An arginine on one helix of the exported zinc metalloprotease YfgC sat at the heart of the site, hydrogen-bonded to the CDR3 backbone of the starting nanobody.

Target: MLQLNLANAYLQGGQPQEAANILNRYTFNNKDDSNGWDLLAQAEAALNNRDQELAARAEGYALAGRLDQAISLLSSASSQVKLGSLQQARYDARIDQLRQLQERFKPYTKM

Starting binder: QWQLVESGGGLVQAGGSLRLSCTASGFTDDDYIIGWYRQTAGNEREWVAFISHDGRTKYADSVKGRFTISRDNAKNTVYLQMNSLKPEDTAVYYCAALNLIFYLDSWGQGTPVTVSS

In silico complex, binder last:
């Protein structure tokens, strides 16, 4: 609560790096809070960190059960980073994890 | 806390094979992958391969068909079998554990591999 308000104040005050620093800690400790991911995406967008913006938005979609959208955003994030980079490996591995989850639950959601 | 120890590096002739091992202690976390990276002098670390907790694998294009990553969960060990080695594969090879969601990573000390022509 207080950290989200402080991060939002930094973001509105034109200090997106300070907001992102708070929000990286907040999302780590509150990974199921979509508000944290939404604000983190906004802070990363203001910093022009496109891959990190897309990854934060993807986590918000994953929380909402929208795995197709989350995968699409992570695929875009993977394409934004250098071939062979650490970040590309992380995005590709998360995509594979989400695809596996999607296939496992696909029969149960079609009933 | 993650501790990663690599072994198996050395000198080998082109066309030869090596198997690298990475023993991971102090963790069993579904939200991490374990992977291999390599670094040549003056360059950034380059991704080689990773393996997920449930055994899914992915490879860099430069090593597909030649390298195989595998995992022995009973030993908390990840292997990189490197076949058909080329001089271009000469590097220090690092084992790393990477969180899939957060920017958290742990690295081993590295094991040198030299491929002579």
């Amino acid at each position: 609560m207080l950290q989200l308000n402080l991060a939002n104040a930094y973001l509105q005050g034109g200090q997106p790096q300070e907001a992102a620093n708070i929000l990286n800690r907040y999302t780590f400790n509150n990974k199921d809070d979509s508000n944290g991911w939404d604000l983190l995406a906004q802070a990363e967008a203001a910093l022009n960190n496109r891959d990190q913006e897309l990854a934060a938005r993807a986590e918000g979609y994953a929380l909402a059960g929208r795995l197709d959208q989350a995968i699409s955003l992570l695929s875009s994030a993977s394409s934004q980073v250098k071939l062979g980079s650490l970040q590309q490996a992380r995005y590709d591995a998360r995509i594979d994890q989400l695809r596996q989850l999607q296939e496992r639950f696909k029969p149960y959601t079609k009933m | 806390q993650w501790q990663l120890v690599e072994s198996g590096g050395g000198l080998v002739q082109a066309g030869g094979s090596l198997r690298l091992s990475c023993t991971a202690s102090g963790f069993t976390d579904d939200d991490y992958i374990i992977g291999w990276y390599r670094q040549t002098a003056g360059n950034e670390r380059e991704w080689v391969a990773f393996i997920s907790h449930d055994g899914r694998t992915k490879y860099a294009d430069s090593v597909k068909g030649r390298f195989t990553i595998s995992r022995d969960n009973a030993k908390n060990t990840v292997y990189l079998q490197m076949n058909s080695l080329k001089p271009e594969d000469t590097a220090v090879y690092y084992c790393a554990a990477l969180n899939l969601i957060f920017y958290l990573d742990s690295w081993g000390q590295g094991t040198p591999v030299t491929v002579s022509s």

All structures and outcomes here were computed, and none came from an assay. Numbering is sequential along each chain, not by an antibody scheme, and every mutation was in the binder. The arginine was target R90, and the starting binder served as the first lead.

## Trial 1

Predicted affinity after D54→Y: essentially unchanged. This CDR2 aspartate had only grazed target Q100 and R104, while tyrosine rested against Q100. The added contact apparently counted for little, and the mutation was not kept.

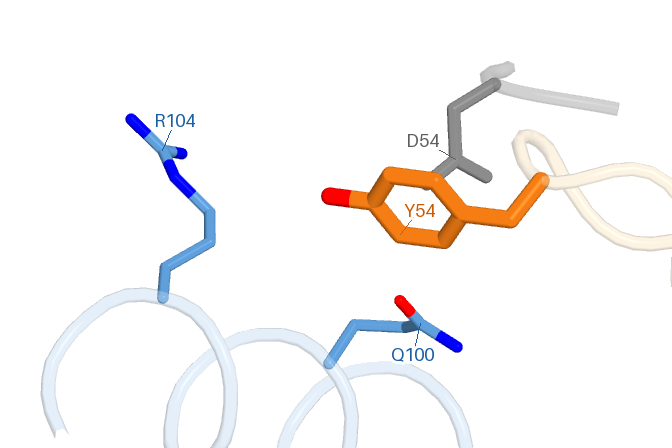
D54→Y, with the old side chain in gray, the new one in orange, and target Q100 and R104 in blue. Only one of the repeated predictions is pictured each time, with dashes for its possible hydrogen bonds; the text counts only contacts that most of the models share.

## Trial 2

The binder with D105→F was expected to bind far less avidly than the current lead. The CDR3 aspartate had only brushed target L86. The mutant could not be placed reliably, so contacts did not explain the loss.

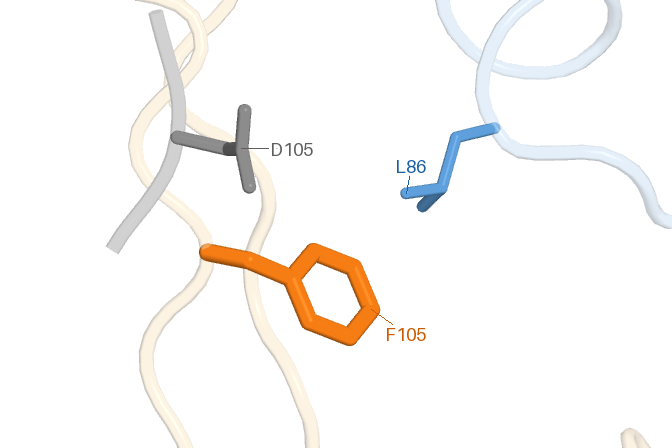
D105→F beside target L86.

## Trial 3

Once F102→M was made, the modelled interaction was severely undermined. The CDR3 ring had nestled among target T27, F28, K31 and W37, with its backbone hydrogen-bonded to R90. Methionine gave no trustworthy complex, suggesting that a flexible chain could not replace a flat ring in this partly aromatic patch.

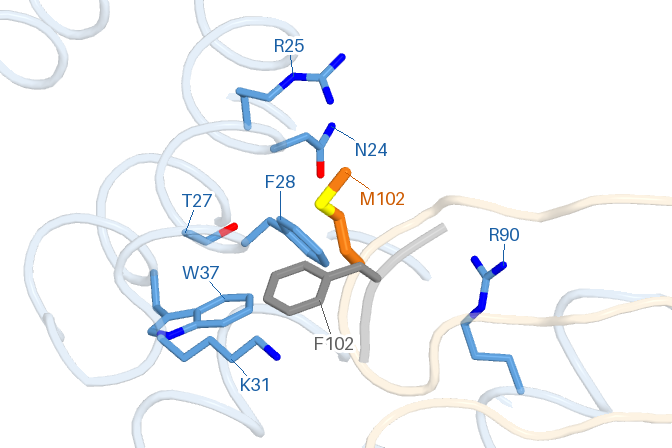
F102→M among target T27, F28, K31, W37 and R90.

## Trial 4

With I101→F introduced, predicted affinity fell sharply. The CDR3 isoleucine had fitted against target W37, E59 and R94. The mutant's placement was uncertain, but the larger, rigid ring may have suited that space poorly.

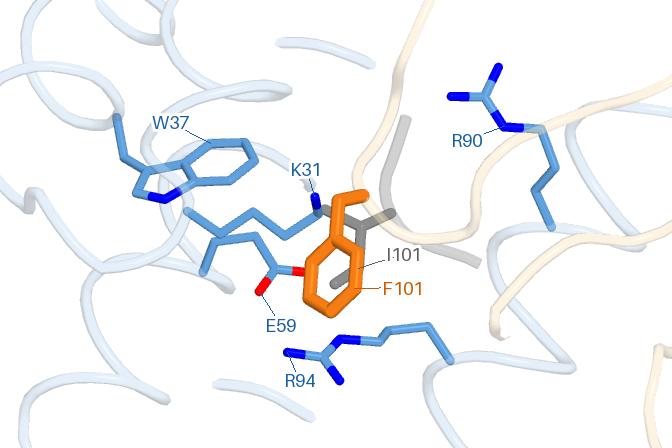
I101→F with target K31, W37, E59, R90 and R94.

## Trial 5

Computed affinity after R56→I/Y103→T: reduced. In CDR2, position 56 exchanged a hydrogen bond and packing with target Q100 for contact with D96. In CDR3, tyrosine had lain against target Q52, Q87 and R90 and hydrogen-bonded to Y91, whereas threonine scarcely reached R90. Either mutation could have been responsible.

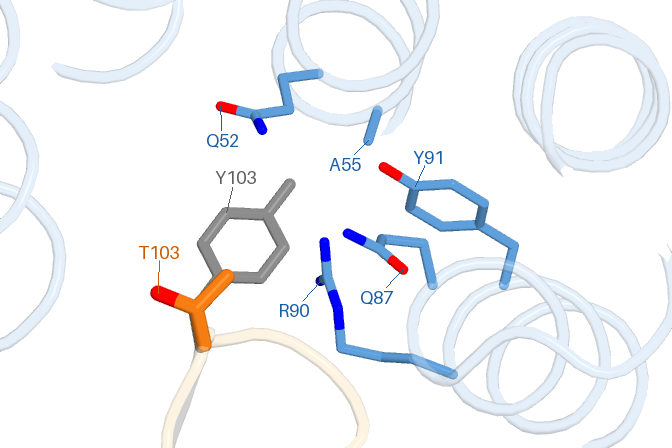
Y103→T with target Q52, Q87, R90 and Y91.

## Trial 6

The binder with I101→K was predicted to bind less avidly than the current lead. Lysine still touched target E59 and R94, but it lost W37 and brought a positive charge close to R94. Repulsion and lost hydrophobic contact probably both contributed.

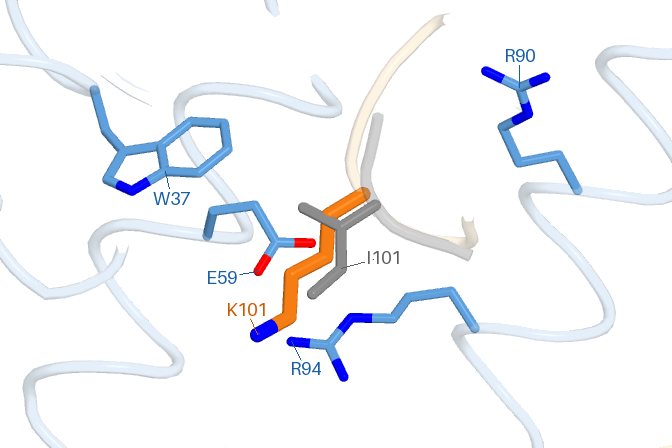
I101→K with target W37, E59, R90 and R94.

## Trial 7

Once N99→E was made, the computed interaction was undermined. The CDR3 asparagine had hydrogen-bonded to target R90 through its backbone. Glutamate could in principle do the same, but no dependable arrangement emerged, leaving the cause unclear.

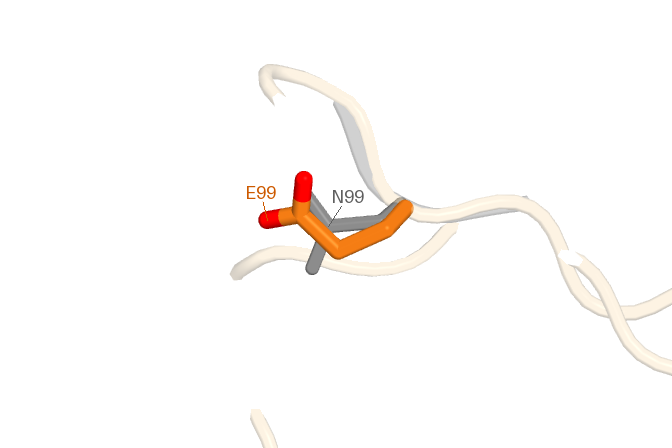
N99→E, with no target residue near enough to be drawn.

## Trial 8

With R56→K introduced, predicted affinity fell. Lysine formed a salt bridge with target D96 but gave up arginine's hydrogen bond and packing with Q100. Positive charge alone seemed insufficient, perhaps because arginine reaches farther and donates hydrogen bonds more broadly.

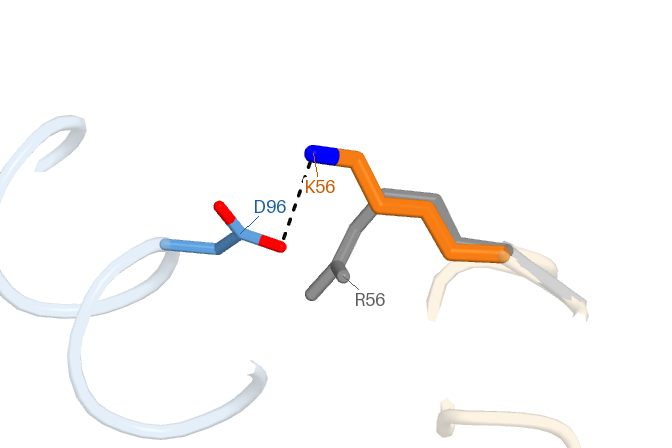
R56→K near target D96, with the old binder overlaid on the new pose.

## Trial 9

Modelled affinity after F50→M/D54→T: reduced. The CDR2 phenylalanine had covered target A89 and A93, and methionine retained only A93. Position 54 stayed at the fringe, near target Q100. Poorer coverage of the small alanines was a plausible cause, though neither mutation was tested alone.

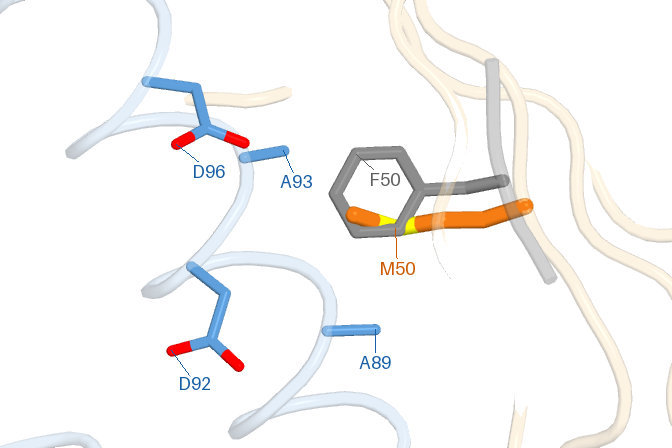
F50→M with target A89, D92, A93 and D96.

## Trial 10

The binder with L98→A/N99→D was expected to bind far more avidly than the current lead, still the starting design, and replaced it. A98 kept contact with target L86 and also met R90, while D99 preserved the backbone hydrogen bond to R90.

Elsewhere, binder I33 gained target A89 and R90, and binder Y37 traded packing against L86 for a hydrogen bond to the G84 backbone. Binder F50 lost target A93, and binder Y103 lost its bond to Y91. The smaller alanine may have let the loop settle, and aspartate may have complemented R90's charge. Neither was isolated, and the N99→E result argued against charge alone.

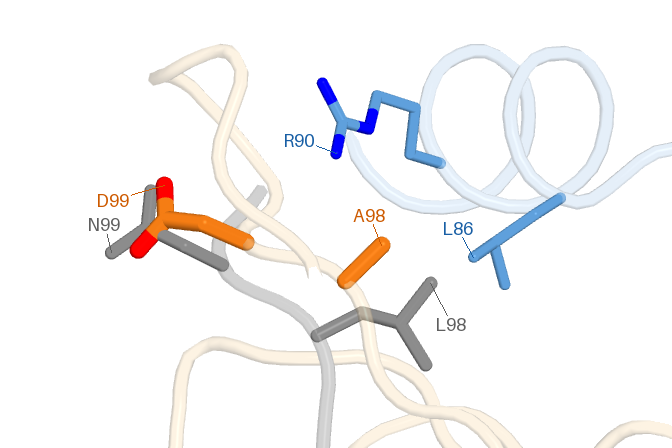
L98→A/N99→D with target L86 and R90.

## Trial 11

Once R56→I/L104→S was made, the predicted interaction was weakened. In the current lead, binder R56 formed a salt bridge with target D96, but isoleucine found no lasting partner. Binder L104 had leaned on target F28, whereas serine merely skimmed R90. The ionic and hydrophobic losses could not be separated.

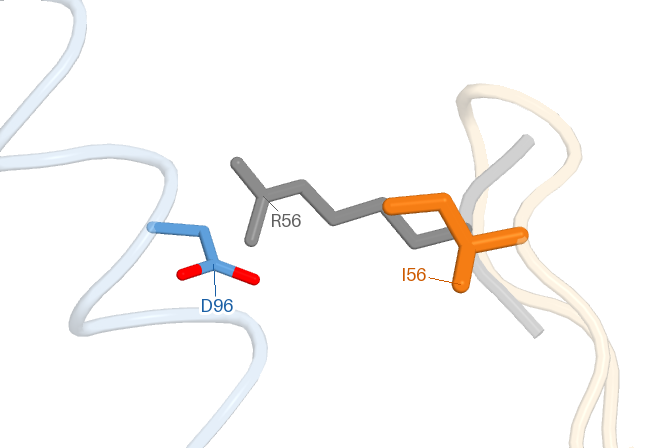
R56→I beside target D96.

## Trial 12

With D31→N introduced, computed affinity rose, and this design became the current lead. The CDR1 aspartate had hardly contacted target Q97, while asparagine hydrogen-bonded to it. An amide can donate as well as accept hydrogen bonds, which likely made it a better partner for glutamine.

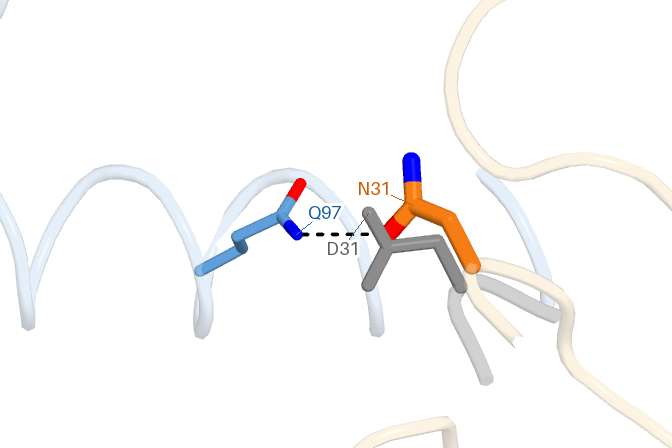
D31→N beside target Q97.

## Trial 13

Predicted affinity after I101→F/Y103→T: greatly reduced. F101 retained isoleucine's partners, and T103 replaced packing against target Q52 and Q87 with hydrogen bonds to Q52 and R90. Binder L100 gained a backbone bond to R90, but binder I33 and A98 lost their packing there, and binder H53 left Q97. New hydrogen bonds apparently could not offset a looser fit, although each mutation's share was unresolved.

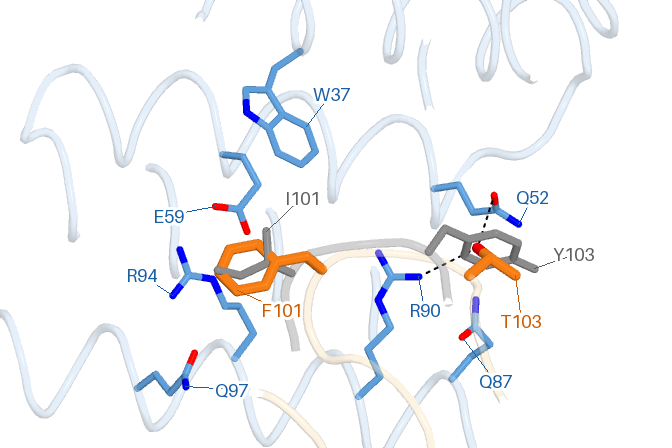
I101→F/Y103→T with target W37, Q52, E59, Q87, R90 and R94.

## Trial 14

The binder with K58→R was predicted to bind about as avidly as the current lead, which stayed in place. Both CDR2 side chains formed a salt bridge with target D92, suggesting that either positive residue served here.

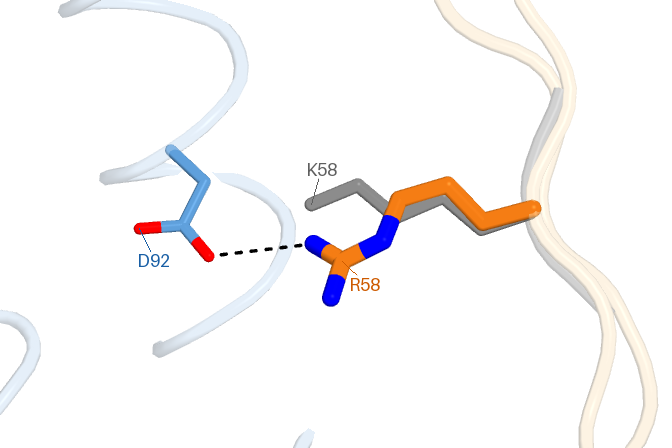
K58→R beside target D92.

## Trial 15

Once L100→V/I101→F was made, the modelled interaction was badly undermined. Leucine had spanned target A93, R94 and Q97, but the shorter valine reached only R94. F101 lost target W37 and the backbone bond to R90, and binder I33 and H53 also shed contacts. Given its earlier result alone, I101→F could have explained the drop, leaving valine's effect unknown.

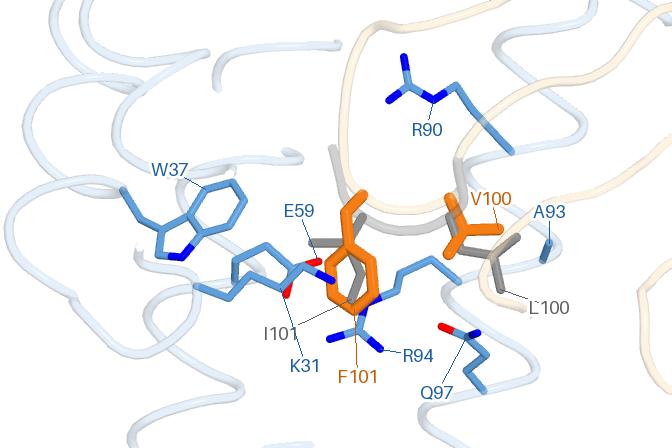
L100→V/I101→F with target W37, E59, R90, A93, R94 and Q97.

## Trial 16

With K58→R/I101→F introduced, predicted affinity fell steeply. R58 kept the salt bridge to target D92, while F101 again lost W37 and the backbone bond to R90. Binder F50, H53 and D54 lost contacts too. Since K58→R alone had been neutral, the phenylalanine was the likely cause.

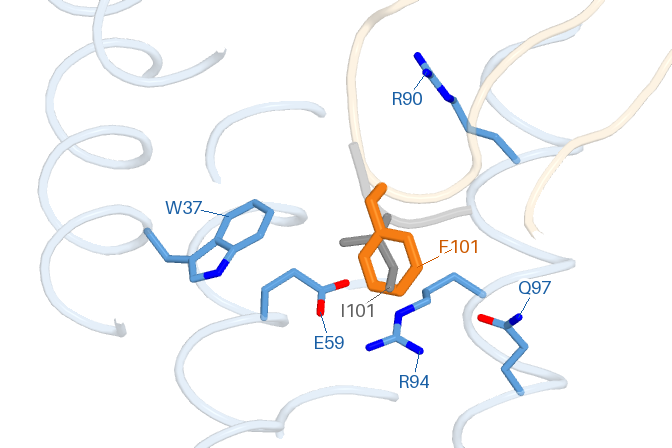
I101→F with target W37, E59, R90, R94 and Q97.

## Final design

The best design carried D31→N/L98→A/N99→D. It was predicted to bind far better than the start, with a confidently modelled interface.

Final binder: QWQLVESGGGLVQAGGSLRLSCTASGFTDDNYIIGWYRQTAGNEREWVAFISHDGRTKYADSVKGRFTISRDNAKNTVYLQMNSLKPEDTAVYYCAAADLIFYLDSWGQGTPVTVSS

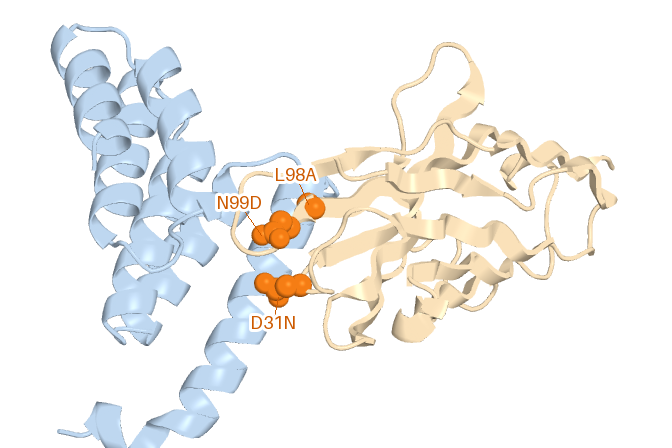
The final complex, with the target in pale blue, the binder in pale orange and the side chains changed by D31→N/L98→A/N99→D as orange spheres.

The predictions favored a CDR3 that offered its backbone to target R90, with small A98 and short, acidic D99 taken as a pair. They favored branched, aliphatic I101 against target W37, E59 and R94, and aromatic F102 against target F28 and W37. Binder F50, L100, Y103 and L104 supplied further packing, though they were changed only in paired mutations. Among the polar contacts, the preferences were an amide at binder 31 for target Q97, arginine at 56 near target D96, and lysine or arginine at 58 for target D92.

The predictions disfavored phenylalanine or lysine at binder 101, methionine at 102, glutamate at 99, lysine at 56 and phenylalanine at 105.